The site on this bacterial macro domain-containing protein poses an awkward chemical problem. It is built mostly from loops, where exposed backbone groups and positively charged side chains lie beside scattered nonpolar ones. A binder must cover the greasy parts while compensating the polar groups for the water they lose.

The target sequence is: MIVKRGNFLAGLQAPGTLVAAPTNGVLTSRGLVMGAGAAKALAEAEPRLPHLFAEAVQREGILRNGVYLYGFVAVEAGGRSYGAFQTKGHFRDRADLGLVRLGASRLRRFLEARPGLEVHMAFPGIGLGGLDPREVLEALEEALAGVGNRVVLYRL

The starting design, a 66-residue minibinder, is: MKLTFEEMKKAAYEMYEDYKKNPEKFGTSDQFPSLEDIKDLFENPEKNEKAIALYSPALVDYLKKR

Structure prediction before any mutation:
Amino acid sequence: MIVKRGNFLAGLQAPGTLVAAPTNGVLTSRGLVMGAGAAKALAEAEPRLPHLFAEAVQREGILRNGVYLYGFVAVEAGGRSYGAFQTKGHFRDRADLGLVRLGASRLRRFLEARPGLEVHMAFPGIGLGGLDPREVLEALEEALAGVGNRVVLYRL
Amino acid sequence: MKLTFEEMKKAAYEMYEDYKKNPEKFGTSDQFPSLEDIKDLFENPEKNEKAIALYSPALVDYLKKR
């Protein structure tokens, strides 16, 4: 696992990548809420994602107290994989390390089926999300231990 | 506190404008709704009943603390 400064959208410049952003569990008639931060940047790069992610979240998540809990979902658009890595339920919440652990476990399963897929992901739950970067990194490293896929986390 | 539909709409746009000016003031700002999301909620309320129900407590809390 590699941590670097930069823009996670760099993953869009190469084939065979999964590009993922931290997300929430809120759906509207416009799809998954992706109105700020890395999620907004991803939705601007691929405008189909709010609706594609909403469909995946409804299929793979559970509805609890009006928000969906899914941890991680992936969708395909334009021959590329995109990921929603859930850090919180409601967008007003702080990020939750338990959701990060769930998302990391589900990301592992996705990668186990896809050897050679390279992950480019915005560092989940840190900054305004409020999680300690060391705890998030430990959770990701623990869940992804022994996976052969290259994983690149981006922080600004 | 109970908000009418029009009070919720007014408060939602006020909260968005405060978020735009001072996003760090909002501890959840990394995934805040876009202006288009807010417009959709109040222009298509029948399609967004669950989302409006989730948004309402945030608006009440905002009005109490502003």
């Amino acid at each position: 696992m590699i941590v670097k400064r930069g823009n996670f959208l760099a993953g869009l410049q190469a084939p065979g990548t999964l590009v993922a952003a931290p997300t929430n569990g809120v759906l509207t008639s416009r799809g998954l809420v992706m109105g700020a931060g890395a999620a907004k940047a991803l939705a601007e790069a691929e405008p189909r994602l709010p609706h594609l992610f909403a469909e995946a979240v409804q299929r793979e998540g559970i509805l609890r107290n009006g928000v969906y809990l899914y941890g991680f979902v992936a969708v395909e658009a334009g021959g590329r994989s995109y990921g929603a890595f859930q850090t919180k339920g409601h967008f007003r919440d702080r990020a939750d390390l338990g959701l990060v652990r769930l998302g990391a476990s589900r990301l592992r399963r996705f990668l186990e089926a896809r050897p050679g897929l390279e992950v480019h992901m915005a560092f989940p739950g840190i900054g305004l999300g409020g999680l300690d970067p060391r705890e998030v990194l430990e959770a990701l490293e623990e869940a992804l231990a022994g996976v052969g896929n290259r994983v690149v986390l981006y922080r600004l | 506190m109970k908000l009418t539909f029009e009070e919720m709409k007014k408060a939602a746009y006020e909260m968005y404008e405060d978020y735009k000016k001072n996003p760090e003031k909002f501890g959840t700002s990394d995934q805040f709704p876009s202006l288009e999301d807010i417009k959709d909620l109040f222009e298509n309320p029948e399609k967004n009943e669950k989302a409006i129900a989730l948004y309402s407590p945030a608006l009440v809390d905002y009005l109490k603390k502003r």

Every structure and every effect on binding described here is a computed estimate, not a measurement. Each mutant is made from the template, the best design so far, and replaces it only if predicted to be better.

## Mutant 1: position 55

The substitution p.Tyr55Phe removes the hydroxyl from a ring in the binder's third helix that rests against target Phe91. It is predicted to improve binding. The new ring keeps that contact, and binder Phe32 gains a backbone hydrogen bond with target Gly35. The hydroxyl has no evident partner on the target, so a nonpolar ring of similar size may settle more easily. Phe55 enters the template.

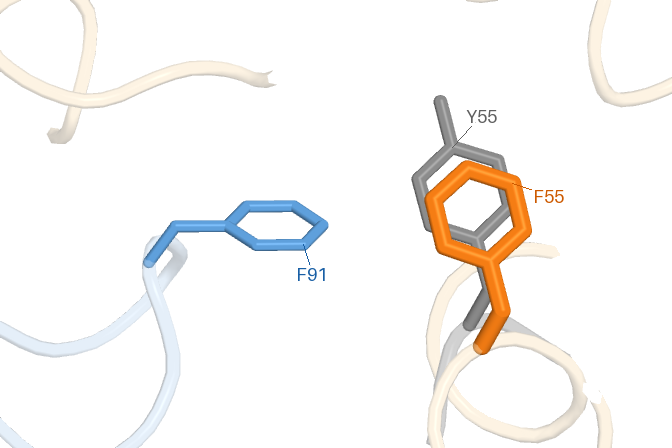
The p.Tyr55Phe substitution beside target Phe91, with the old side chain gray, the new one orange and target residues blue. Only one of the repeated predictions is pictured each time, with dashes for its possible hydrogen bonds; the text counts only contacts that most of the models share.

## Mutant 2: position 51

With p.Ala51Leu, a larger side chain replaces a third-helix methyl group that only grazes target Leu27 and Thr28. Here predicted binding worsens greatly. The model cannot place the mutant reliably, so there are no new contacts to read. Leucine probably needs more room than this spot offers.

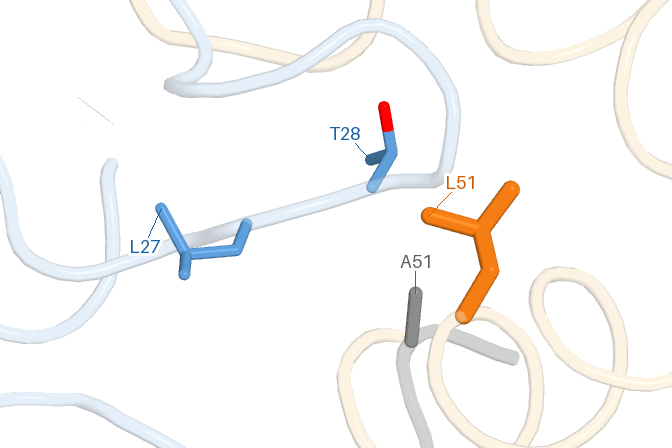
The p.Ala51Leu mutant laid onto the earlier pose, near target Leu27 and Thr28.

## Mutant 3: position 55

Next, p.Phe55Trp enlarges the binder ring that meets target Phe91. Against the template, the computed result is far worse. Tryptophan still touches Phe91, so the contacts alone do not explain the drop. Tyrosine and tryptophan both add bulk and a polar group to phenylalanine, and either feature could be unwelcome.

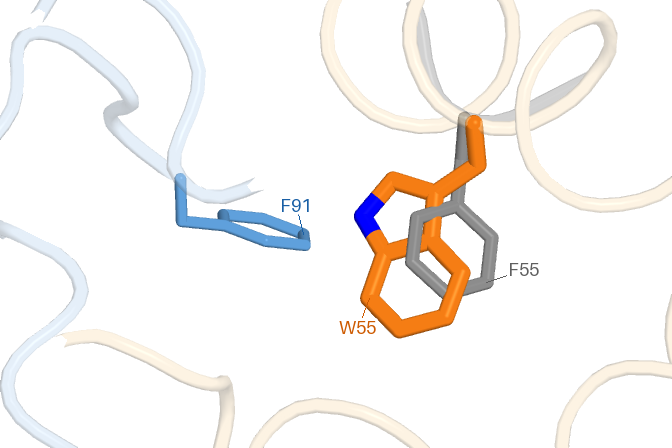
The p.Phe55Trp substitution beside target Phe91.

## Mutant 4: position 33

In the binder's interface loop, p.Pro33Ile replaces a proline lying against target Phe91. In this model, the mutant appears worse at binding. Isoleucine touches both target Val33 and Phe91, but neighboring binder Phe32 loses its backbone hydrogen bond with target Ala36. Proline's ring restricts the backbone, and that restraint may matter more than added nonpolar contact.

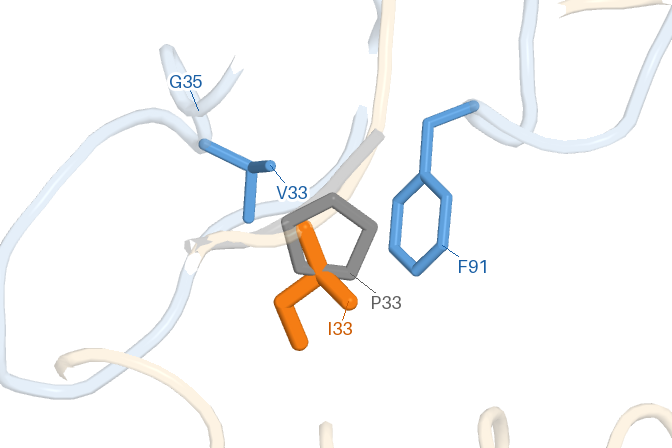
The p.Pro33Ile substitution among target Val33, Gly35 and Phe91.

## Mutant 5: position 48

The substitution p.Asn48Phe removes a third-helix amide that hydrogen bonds to both the backbone and side chain of target Ser29. The mutant is expected to bind far more loosely than the template. No dependable arrangement of the complex emerges. A phenyl ring cannot make those bonds, and its bulk may also crowd the target loop.

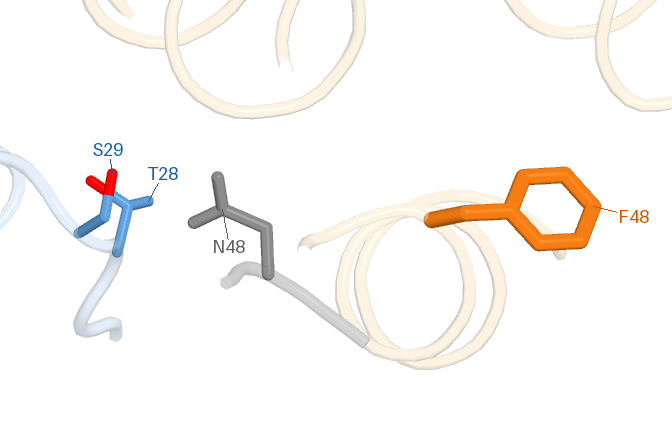
The p.Asn48Phe mutant laid onto the earlier pose, near target Thr28 and Ser29.

## Mutant 6: position 36

In the binder's second helix, p.Glu36Asp shortens an acidic side chain that lies along target Arg30. It has essentially no predicted effect on binding. Aspartate keeps the contact, and binder Gln31 gains some contact with target Asn24. With the charge preserved, length seems unimportant here. The template keeps Glu36.

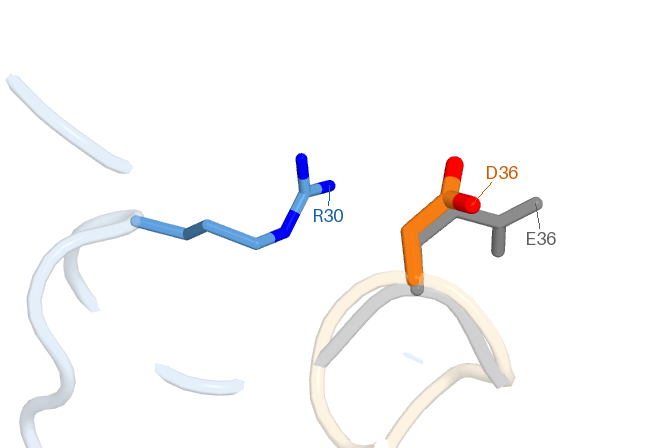
The p.Glu36Asp substitution beside target Arg30.

## Mutant 7: position 33

With p.Pro33Val, a small branched residue replaces the binder's loop proline next to target Phe91. The modelled consequence is much weaker binding. The mutant's position on the target is uncertain. As with isoleucine, losing proline's restraint is a plausible cause, though the contacts do not show why valine fares worse.

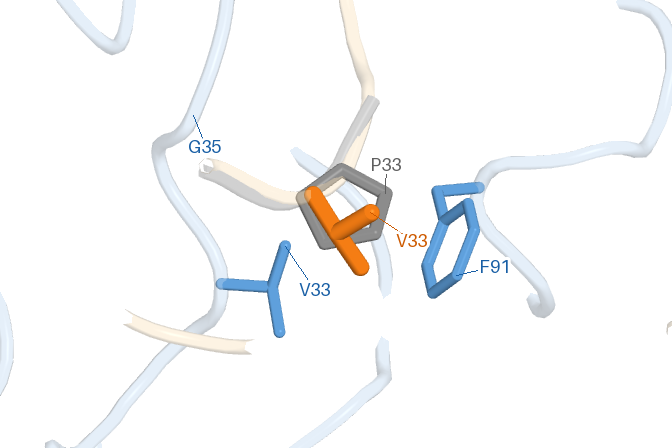
The p.Pro33Val substitution with target Val33, Gly35 and Phe91.

## Mutant 8: position 61

The substitution p.Asp61Glu lengthens a third-helix acid that forms a salt bridge with target Arg92. Mutant and template come out about equal in predicted binding. Glutamate makes the same bridge, probably because the long, flexible arginine can accommodate either reach. Asp61 stays.

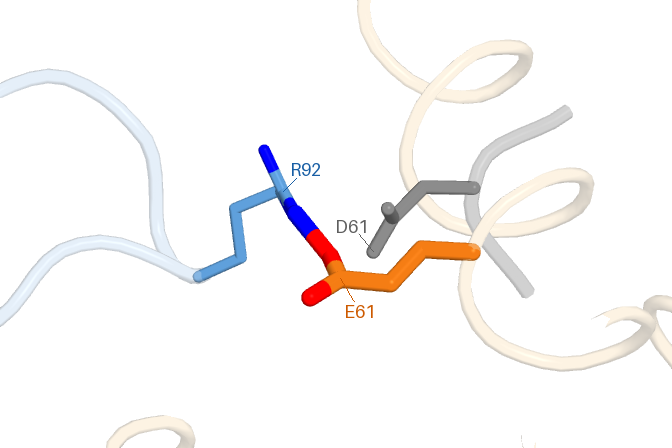
The p.Asp61Glu substitution beside target Arg92.

## Mutant 9: position 34

Back in the binder's loop, p.Ser34Phe puts a large ring in place of a serine that brushes target Arg30 and Gly35. The model suggests that this leaves the binder far worse at binding. It finds no trustworthy placement for the mutant. Light contact need not mean spare room, and the ring probably collides with the surrounding target loops.

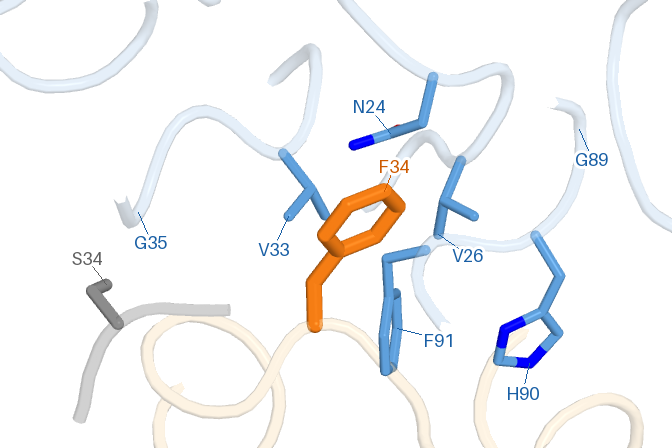
The p.Ser34Phe mutant laid onto the earlier pose, among target residues including Asn24, Val26, Val33 and Phe91.

## Mutant 10: position 29

The substitution p.Ser29Gly removes a binder loop side chain that makes only glancing contact with target Ala36 and Leu128. The prediction is for tighter binding than the template's. Glycine remains just as lightly engaged, but binder Pro33 now touches target Val33. Glycine allows backbone angles that other residues disfavor, which may let the loop seat better. Gly29 joins Phe55 in the template.

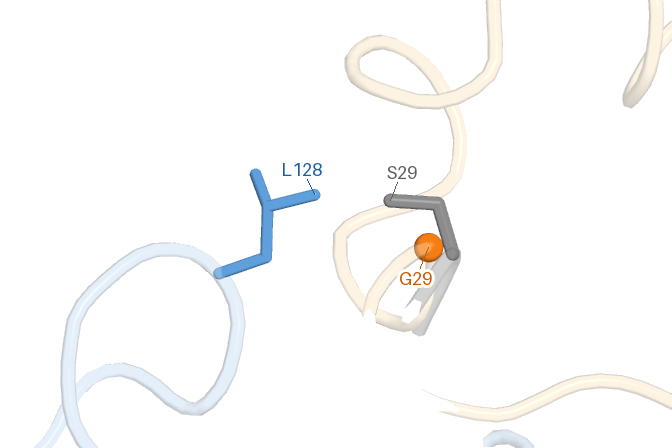
The p.Ser29Gly substitution near target Leu128.

## Mutant 11: position 41

With p.Leu41Lys, a charge replaces a nonpolar second-helix side chain that leans on target Thr28. This is predicted to weaken binding severely. The model no longer settles on a convincing complex. Lysine is costly to shield from water, and leucine may also support the binder's own fold.

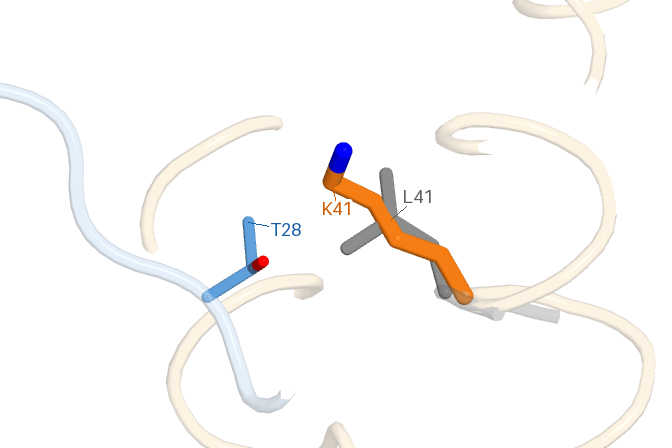
The p.Leu41Lys substitution beside target Thr28.

## Mutant 12: position 54

The substitution p.Leu54Met alters a third-helix residue nestled against target Val26, Gly66, Val67 and His90. In this case computed binding worsens. Methionine keeps the other contacts but loses Val67. Both residues are hydrophobic, so shape is the likely difference, with branched leucine filling the patch better.

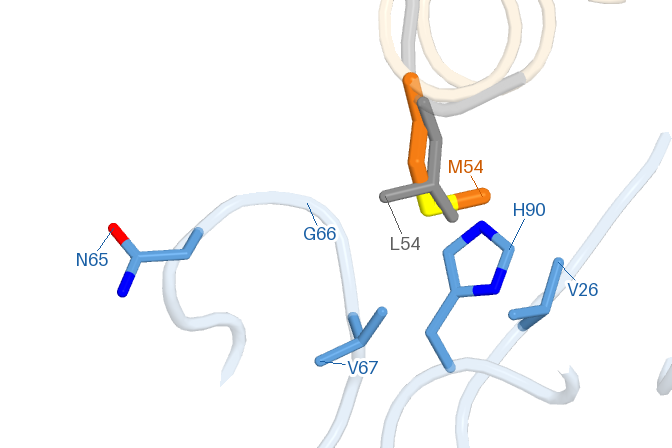
The p.Leu54Met substitution among target Val26, Asn65, Gly66, Val67 and His90.

## Mutant 13: position 34

Next, p.Ser34Gly strips away the binder serine that lightly meets target Arg30 and Gly35. Relative to the template, predicted binding is much worse. Glycine only skims Gly35, binder Gln31 loses hydrogen bonds to the target's Thr23 backbone and Asn24, and binder Leu41 leaves target Thr28. Since phenylalanine also fares badly, serine may be small enough to fit while keeping the loop more orderly than glycine does.

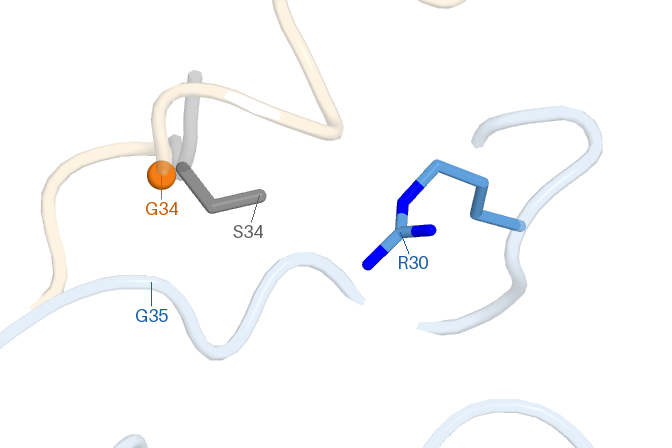
The p.Ser34Gly substitution near target Arg30 and Gly35.

## Mutant 14: position 30

The substitution p.Asp30Trp replaces a binder loop acid that forms a salt bridge with target Lys88 and touches target Leu128. In this model, the binder appears far less able to bind. Tryptophan lies against target Arg92 instead, and the loop's contacts rearrange.

Binder Gly29 now hydrogen bonds through its backbone to target Lys88. Binder Gln31 trades its bonds to the target's Thr23 backbone and Thr87 for a backbone bond and contact with target Phe91, which binder Phe32 leaves. The new interactions apparently cannot repay the lost charge pair and original hydrogen bonds.

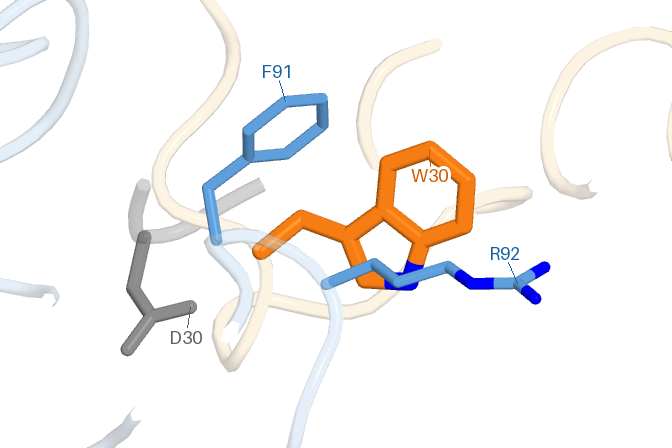
The p.Asp30Trp substitution near target Phe91 and Arg92, with the old binder laid onto the new pose.

## Mutant 15: position 58

With p.Ala58Phe, a ring replaces a third-helix alanine that just reaches target His90 and Arg92. Its expected binding is about indistinguishable from the template's. The ring lies against target Phe91 and Arg92, but binder Pro33 loses target Val33 and binder Leu41 loses target Thr28. Gains and losses may cancel, and Ala58 stays.

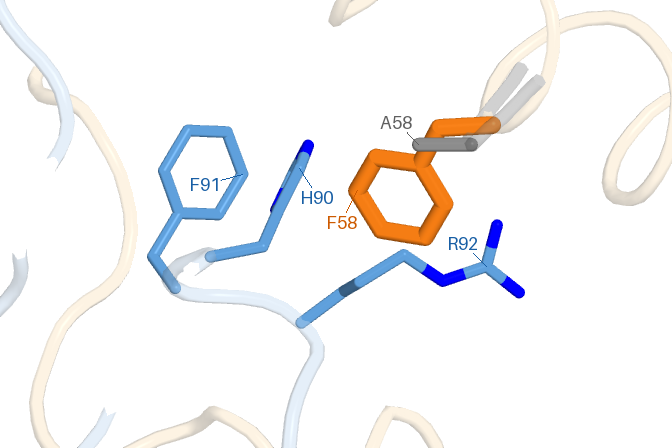
The p.Ala58Phe substitution near target His90, Phe91 and Arg92.

## Mutant 16: position 57

The substitution p.Pro57Glu places an acid at a third-helix position with no consistent target contact. It is predicted to strengthen binding. Glutamate forms a salt bridge with target Arg92, along with a hydrogen bond involving backbone. Charge pairing is the likely benefit, although removing proline could also help the helix. Glu57 is carried forward.

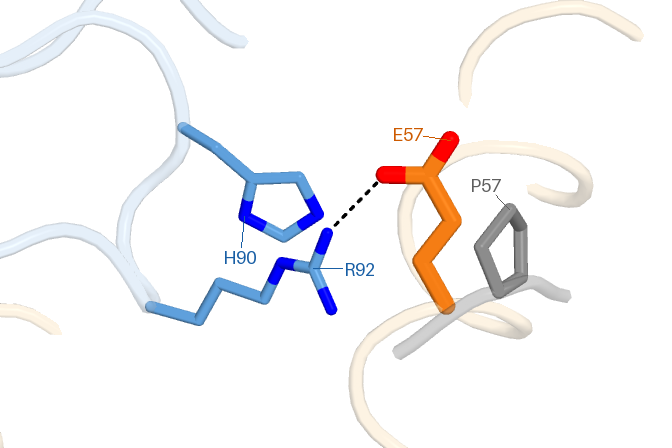
The p.Pro57Glu substitution near target His90 and Arg92.

## Mutant 17: position 51

With p.Ala51Thr, a branched polar residue replaces the binder alanine, which in this template sits against target Thr28. The consequence in the model is a steep decline in binding. Threonine hydrogen bonds to the backbone of target Leu27, but the close Thr28 contact is gone. Polar threonine and nonpolar leucine both do poorly, which points to size as the shared problem.

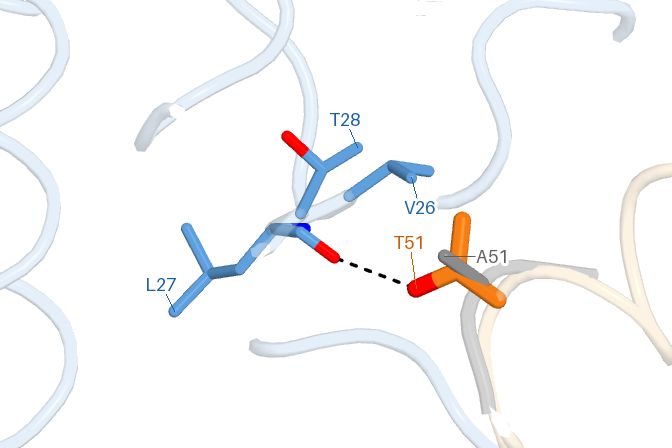
The p.Ala51Thr substitution beside target Val26, Leu27 and Thr28.

## Mutant 18: position 40

The substitution p.Asp40Glu extends a second-helix acid that hydrogen bonds to target Ser29 and lies against target Arg30. The computed comparison with the template is roughly even. Glutamate preserves both interactions, suggesting room for either length. Asp40 stays.

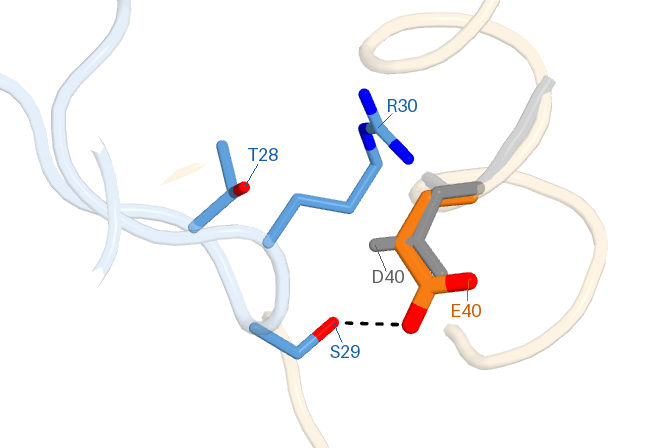
The p.Asp40Glu substitution near target Thr28, Ser29 and Arg30.

## What the predictions favor

The best design overall carries p.Ser29Gly + p.Tyr55Phe + p.Pro57Glu. It is predicted to bind far better than the starting design, and its interface is modelled with confidence.

Its sequence is: MKLTFEEMKKAAYEMYEDYKKNPEKFGTGDQFPSLEDIKDLFENPEKNEKAIALFSEALVDYLKKR

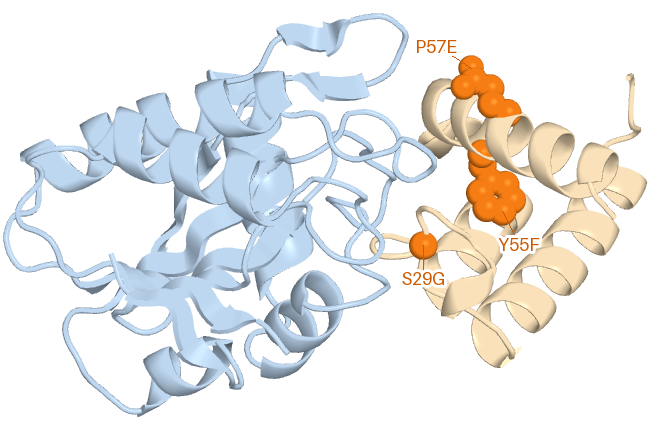
The whole final complex, with the target pale blue, the binder pale orange and side chains that differ from the start as orange spheres.

The predictions favor acids facing the target's basic residues: binder Asp30 at Lys88, Glu57 and Asp61 at Arg92, and Glu36, Asp37 and Asp40 around Arg30. Either acid serves at binder positions 36, 40 and 61. Binder Lys20 sits near the like charge of target Lys40, a possible liability that remains untested.

The target's loops appear to want precise hydrogen bonding. Binder Asn48 engages target Ser29. Binder Gln31, never itself substituted, engages target Thr23, Asn24 and Thr87, while the backbone of binder Phe32 pairs with target Gly35 and Ala36. The binder loop carrying Gln31 and Phe32 does best with Gly29, Pro33 and Ser34.

Among nonpolar binder residues, the model prefers branched Leu54 for the patch around target Val26 and Val67, tiny Ala51 against target Thr28, and leucine over lysine at position 41. Phenylalanine is the favored ring at position 55, though it is not a clear target contact in the final model.

The predictions argue against added bulk at binder positions 34, 51 and 55, glycine at 34, loss of the proline at 33, and aromatic rings in place of Asp30 or Asn48. New contacts seem to help on this target only when the existing fit survives them.